Client: The target is a DUF4265 domain-containing protein from Corallococcus.

Target sequence: MVMSGRRKVFFHLEQDEDGYPPVGTESLWCTPVGGGLFVLDNIPFFFRGATLGDSIEVEEEDGRLWYRATRRESGNSLLRLIVYDRMSLVGVVGELKRLGCSTEFDAAHRVVAVNVPGGVSLGEVRRYVAGAMTAGLVDCEEPILRQEWARSPGEGKS

Starting minibinder: MRLTIESEEALEYLRELKRKNPEKYGEVKFNGNQVEVSSVELLLDIIDRLAEAGLPGNRLRID

In silico complex, binder last:
Amino acid sequence: MVMSGRRKVFFHLEQDEDGYPPVGTESLWCTPVGGGLFVLDNIPFFFRGATLGDSIEVEEEDGRLWYRATRRESGNSLLRLIVYDRMSLVGVVGELKRLGCSTEFDAAHRVVAVNVPGGVSLGEVRRYVAGAMTAGLVDCEEPILRQEWARSPGEGKS
Amino acid sequence: MRLTIESEEALEYLRELKRKNPEKYGEVKFNGNQVEVSSVELLLDIIDRLAEAGLPGNRLRID
Repeated sequence: MVMSGRRKVFFHLEQDEDGYPPVGTESLWCTPVGGGLFVLDNIPFFFRGATLGDSIEVEEEDGRLWYRATRRESGNSLLRLIVYDRMSLVGVVGELKRLGCSTEFDAAHRVVAVNVPGGVSLGEVRRYVAGAMTAGLVDCEEPILRQEWARSPGEGKS
Repeated sequence: MRLTIESEEALEYLRELKRKNPEKYGEVKFNGNQVEVSSVELLLDIIDRLAEAGLPGNRLRID
């Protein structure tokens, strides 16, 4: 069912020689914001070219809206976790939320997509994740990092 | 603890699980697209059932 005002936008995925990601397209809910632009309302599980809160251009083809280009980047960063220890899932998600992140979970592929808002310390999030990786609980990719560390303190504003 | 489920198909699957096995899932409460449980183990079991069902586009939030 289409949510009020939101549209599904489809994203072609760049699969590597091993067939990863295991799907050729991903669809995400996006909100139209005028001028032919849409804002992402989901955290991508696999797409690497845009994330939650970004403004994008789309192209309609055969009744579907397809991602064309990112027009404006949000301040959000995107991490992806594979949770190896099933019993740790709730704790990992809970700590990320306490740090100020939001998450979405794909049960079929066991991927936790993590949104790190611009006002949340990416450094603190990365330290937590590194500890969880060392403990063997998760693995992590960082598809989109939009915070400068100590060299760009202005990026820490909300 | 709450699980927010975007897929109506997944919600219906879970409602059927509760109907078929009230001894195990009777405490599960539905409020719109949210599913409430009282234990981590039951939450993880529901997630396992959703993964096994293989429902496409099943996006979850754990709250």

Consultant: All structures and outcomes here are computed predictions, plausible but not confirmed by measurement.

Client: The first mutant changes the binder's E to Y at position 6 and L to F at position 60. E6 hydrogen-bonds to target N42, while L60 pairs backbones with target F105 and rests against it. What happens?

Consultant: It scores far below the parent, meaning the best design so far. Y6 trades N42 for target E104, and F60 adds target A107. Elsewhere, binder L44 loses target L89, and binder D63 its salt bridge to target K97. The blame cannot be divided from this pair.

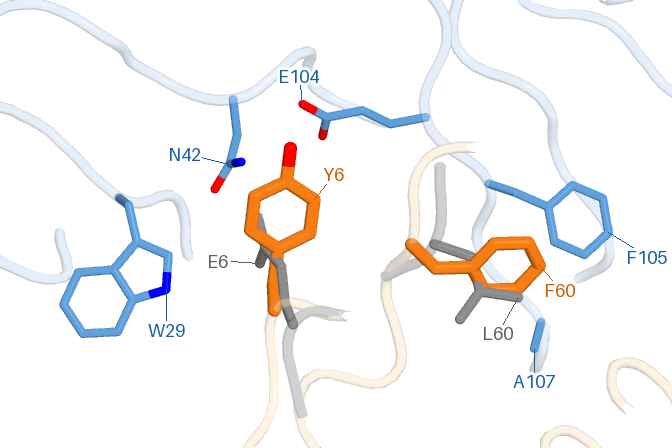
E to Y at position 6 and L to F at position 60, old side chains gray and new orange, with target residues including N42 and F105 blue. Here and below, any dashes link polar atoms that lie close in one sampled model; a bond that most other predictions lack is treated as absent in the text.

Client: What about A to L at position 51, a helix residue lying against target A107?

Consultant: Predicted binding is greatly reduced. No reliable bound arrangement emerges, perhaps because leucine needs too much room.

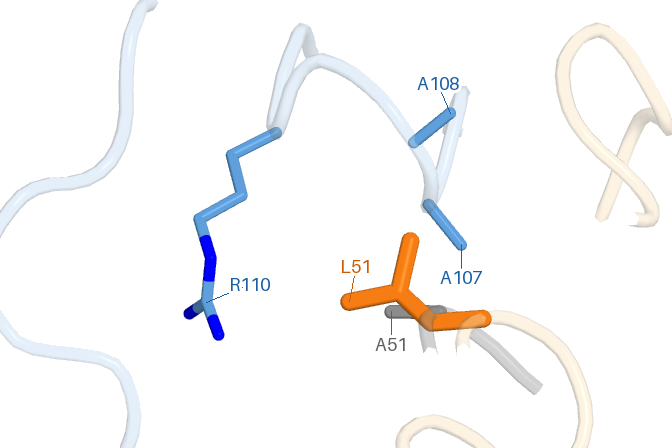
A to L at position 51, near target A107, A108 and R110.

Client: And A to V at position 51, at that same contact?

Consultant: That is predicted to impair binding, though less severely. Valine still meets target A107, but the trend suggests a tight spot suited to alanine.

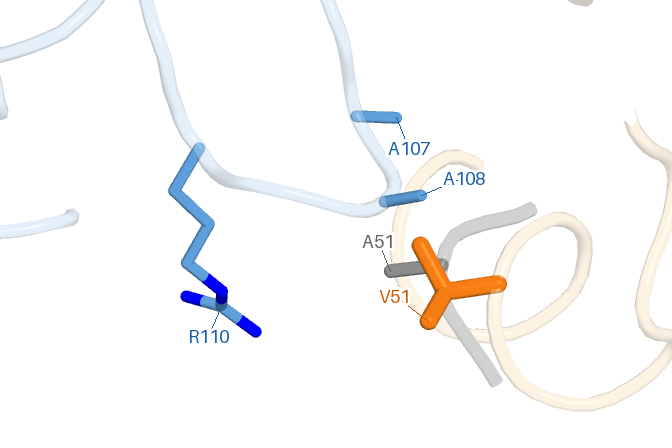
A to V at position 51, near target A107, A108 and R110.

Client: Suppose E to I at position 6 accompanies L to F at position 60, at the contacts with target N42 and F105?

Consultant: The predicted effect is negative. F60 keeps the backbone pairing, but isoleucine's side chain cannot hydrogen-bond to N42. Despite gains elsewhere, the same links to target L89 and K97 disappear, possibly because the shared phenylalanine shifts the binder.

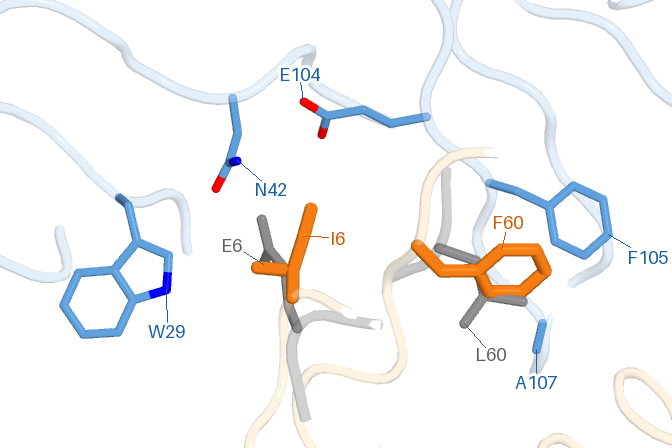
E to I at position 6 and L to F at position 60, near target N42 and F105.

Client: Next come L to R at position 44 and I to F at position 62. L44 touches target R86, M87 and L89; I62 touches target L89 and V93.

Consultant: Together they are predicted to be strongly deleterious. R44 hydrogen-bonds to the backbone of target M87 and F62 reaches target F105, but both lose L89. Charge, bulk or both may disturb this hydrophobic patch.

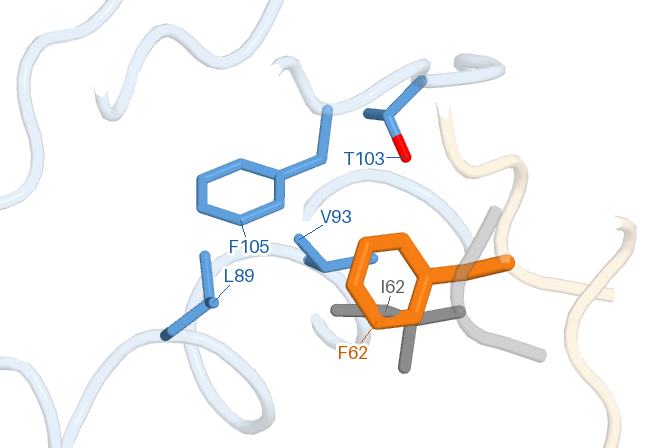
I to F at position 62, near target L89, V93 and F105.

Client: How about I to W at position 47, where the helix meets target F105?

Consultant: It scores far below the parent. W47 adds target L89, A107 and R110, but binder L44 loses L89 and the salt bridge to target K97 breaks. The large ring probably gains contacts at its neighbors' expense.

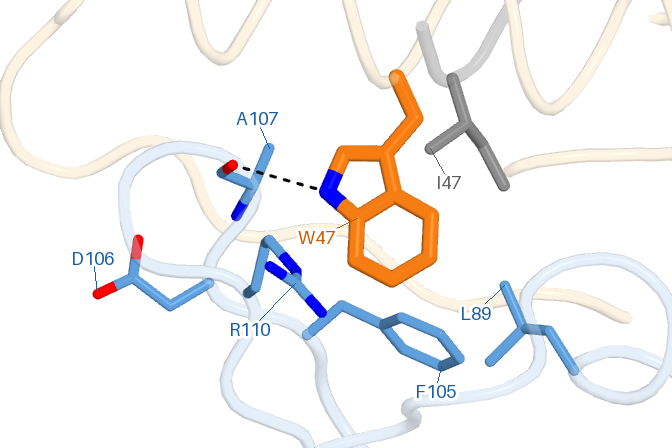
I to W at position 47, among target L89, F105, A107 and R110.

Client: And I to K at position 62, the strand residue against target L89 and V93?

Consultant: Predicted binding is sharply reduced. The binder docks differently, with K62 just grazing target P22, V23 and G24. Burying a charge in the original hydrophobic site is likely too costly.

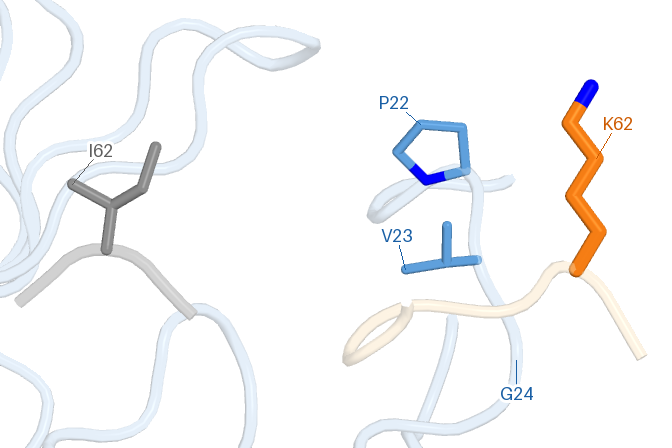
I to K at position 62, near target P22, V23 and G24, with the old binder laid onto the new pose.

Client: What of K to E at position 29, which has no lasting target contact?

Consultant: It is predicted to be neutral, so the parent stays. E29 makes no lasting contact either, presumably why reversing the charge matters little.

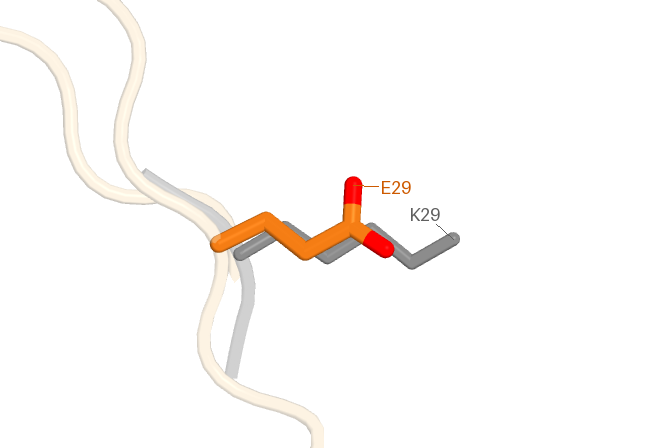
K to E at position 29, with no target residue close enough to draw.

Client: Now M to Q at position 1 and R to F at position 59. M1 touches target V90. R59 forms salt bridges with target E26 and E104, hydrogen-bonds to the backbone of target I43, and lies against target N42 and F45.

Consultant: This mutant scores below the parent. Q1 only brushes V90, while F59 keeps the packing without the salt bridges or hydrogen bond. Either mutation could contribute.

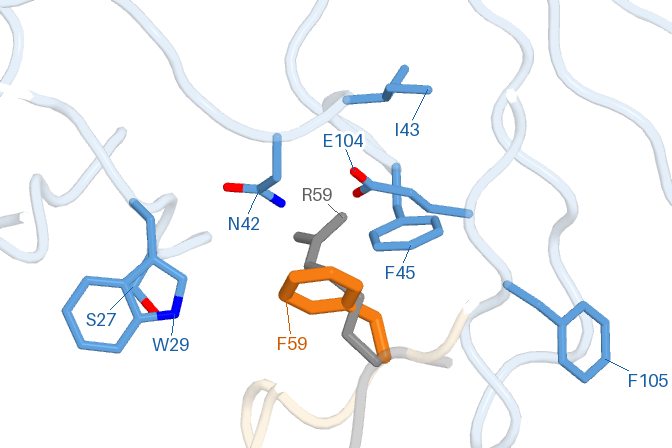
R to F at position 59, near target N42, I43, F45 and E104.

Client: What about D to Y at position 45, which only skims target R86?

Consultant: Predicted binding is essentially unchanged. Binder I62 loses target V93, but Y45 still just skims R86, suggesting a peripheral position.

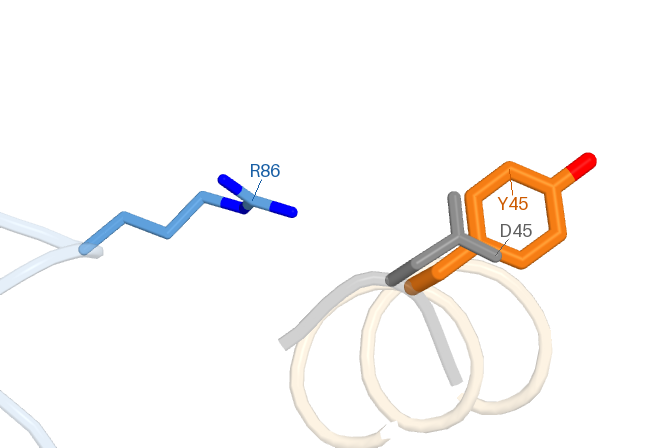
D to Y at position 45, beside target R86.

Client: Take two loop mutations, N to R at position 33 and N to T at position 58. N33 has no stable contact, and N58 grazes target F105, D106 and A107.

Consultant: The pair is predicted to improve binding and becomes the parent. T58 hydrogen-bonds to target D106, pairs backbones with A107, and both bonds to and nestles against target A107 and A108. R33 stays unengaged, so threonine, offering a hydroxyl and a methyl, is the likelier cause, though no mutant isolates it.

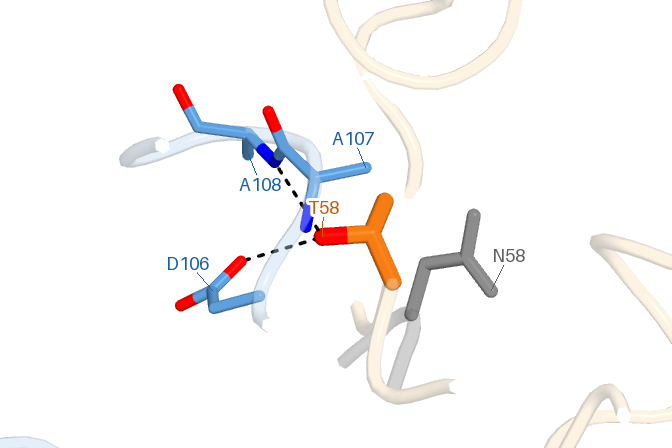
N to T at position 58, beside target D106, A107 and A108.

Client: On that parent, what does R to L at position 59 do, at the salt bridges to target E26 and E104?

Consultant: The predicted effect is strongly negative. The binder has no convincing placement, probably because leucine offers those acidic residues no partner.

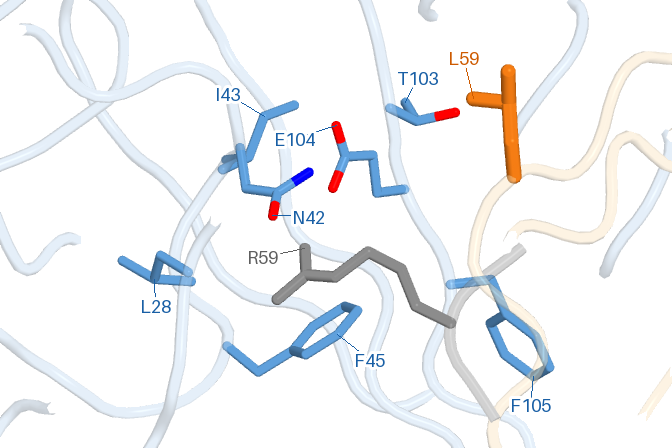
R to L at position 59, laid onto the earlier pose, near target F45 and E104.

Client: And G to N at position 57, a loop residue with no consistent contact?

Consultant: It is predicted to be beneficial and is carried forward. N57 scarcely reaches target K8, and binder D63 loses its salt bridge to target K97, so the contacts do not explain the gain.

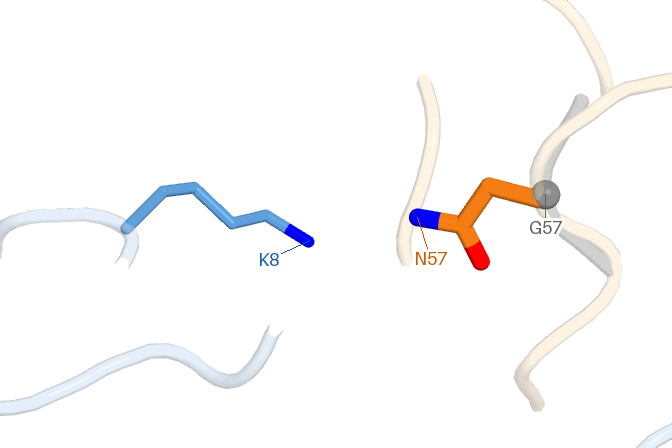
G to N at position 57, near target K8.

Client: What if R to F at position 59 comes alone, replacing the partner of target E26 and E104?

Consultant: It scores far below the new parent. F59 retains only target F45, while binder E6 and T58 also lose polar bonds. A ring apparently cannot replace arginine's charge and hydrogen bonding.

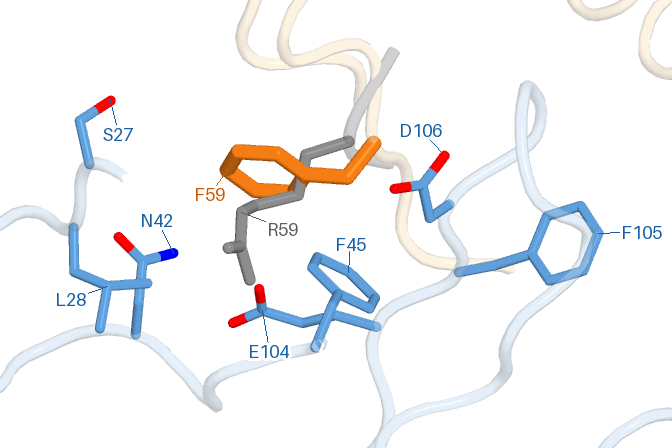
R to F at position 59, near target N42, F45 and E104.

Client: And E to Y at position 6 alone? Here E6 forms a salt bridge with target K8, contacts target W29 and N42, and sits near the like-charged target E104.

Consultant: The predicted effect is neutral, and E6 stays. Y6 hydrogen-bonds to E104, so relief of repulsion may offset the lost contacts. That casts suspicion on F60 in the earlier pairs, although their parent differs.

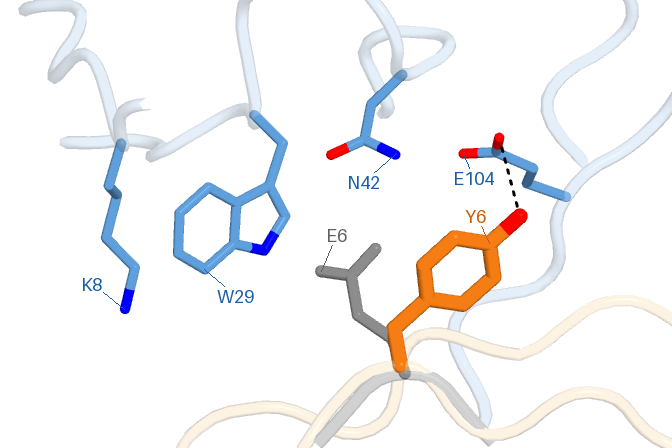
E to Y at position 6, among target K8, W29, N42 and E104.

Client: Consider R to P at position 59 with D to Y at position 63. R59 bridges target E26 and E104; D63 now hardly reaches target K97.

Consultant: This is predicted to impair binding severely. No dependable complex emerges. Proline removes the charge and may distort the strand, though Y63's share is unknown.

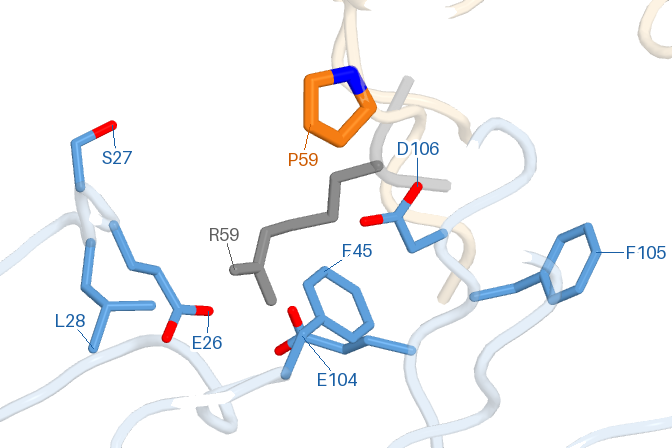
R to P at position 59, near target E26, F45 and E104.

Client: At those same contacts, what about R to S at position 59 with D to V at position 63?

Consultant: Predicted binding is again greatly reduced, with no settled placement. Serine fits strands better than proline, so losing arginine seems the common problem, although V63 may contribute.

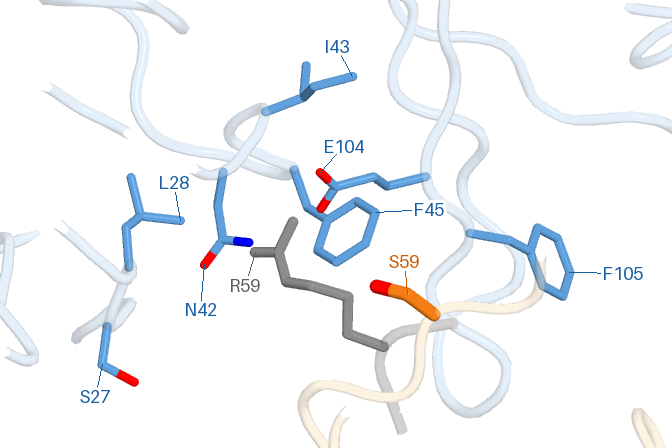
R to S at position 59, laid onto the earlier pose, near target F45 and E104.

Client: How do L to F at position 50 and I to F at position 62 fare? L50 grazes target A107; I62 touches target L89 and V93, and its backbone bonds to target K97.

Consultant: They are predicted to be highly deleterious. F50 gains nothing, F62 adds target F105 but loses the K97 bond, and binder E6 loses its salt bridge to target K8. Either ring may be too bulky.

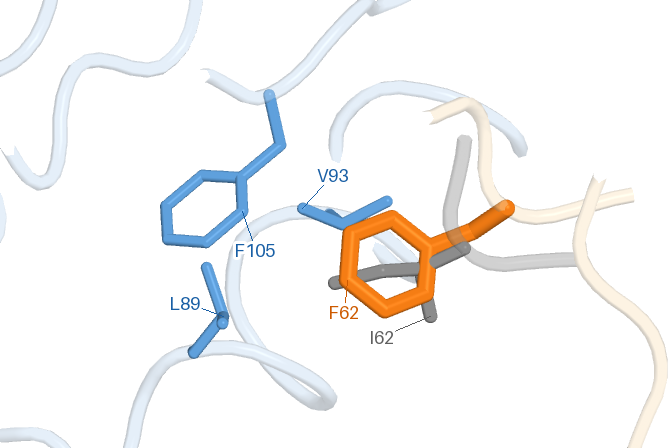
I to F at position 62, near target L89, V93 and F105.

Client: And V to I at position 40 with L to M at position 60? V40 brushes target M87 and V90, and L60 pairs with target F105.

Consultant: This scores level with the parent, which is retained. I40 settles against M87, and flexible M60 preserves the F105 contacts. Elsewhere, gains including a salt bridge to target K97 may balance lost packing at target L89 and V93.

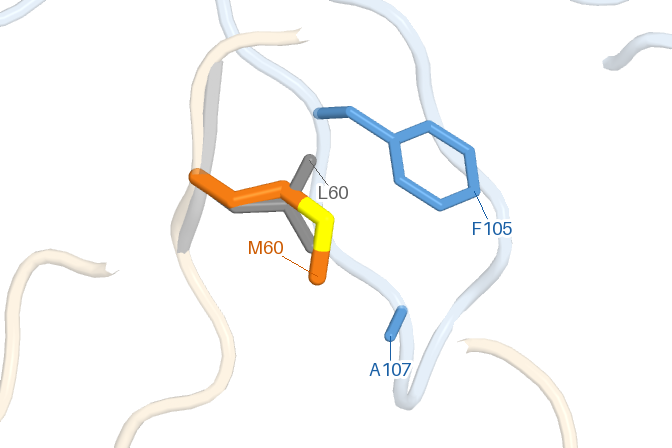
L to M at position 60, near target F105 and A107.

Client: Which design is best overall?

Consultant: The one carrying N to R at position 33, G to N at position 57 and N to T at position 58. It scores far above the start, with a confidently predicted interface.

Final sequence: MRLTIESEEALEYLRELKRKNPEKYGEVKFNGRQVEVSSVELLLDIIDRLAEAGLPNTRLRID

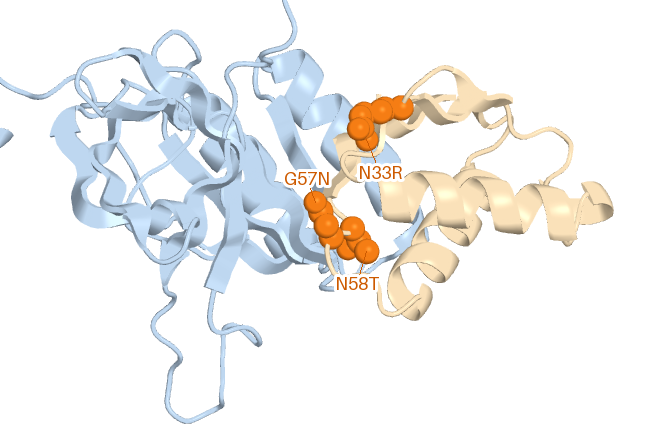
The final complex, target pale blue and binder pale orange, with side chains that differ from the start as orange spheres.

Client: What does this target want from a binder?

Consultant: The predictions favor backbone pairing with target F105 and A107, through binder positions 60 and 58. Threonine appears to suit 58, and leucine or methionine 60. Asparagine is preferred to glycine at 57, for unclear reasons. Arginine at 59 answers target E26 and E104, and every mutant lacking it scores lower. Binder D48 supplies salt bridges to target R86 and R110, while position 6 accepts glutamate or tyrosine.

Against target L89, V90, V93 and F105, the predictions favor nonaromatic hydrophobic side chains, as in binder M1, L43, L44, I47 and I62. They argue against enlarging A51, putting charge into that patch, or adding aromatic bulk at 47 and probably 60 and 62, even when it creates new contacts.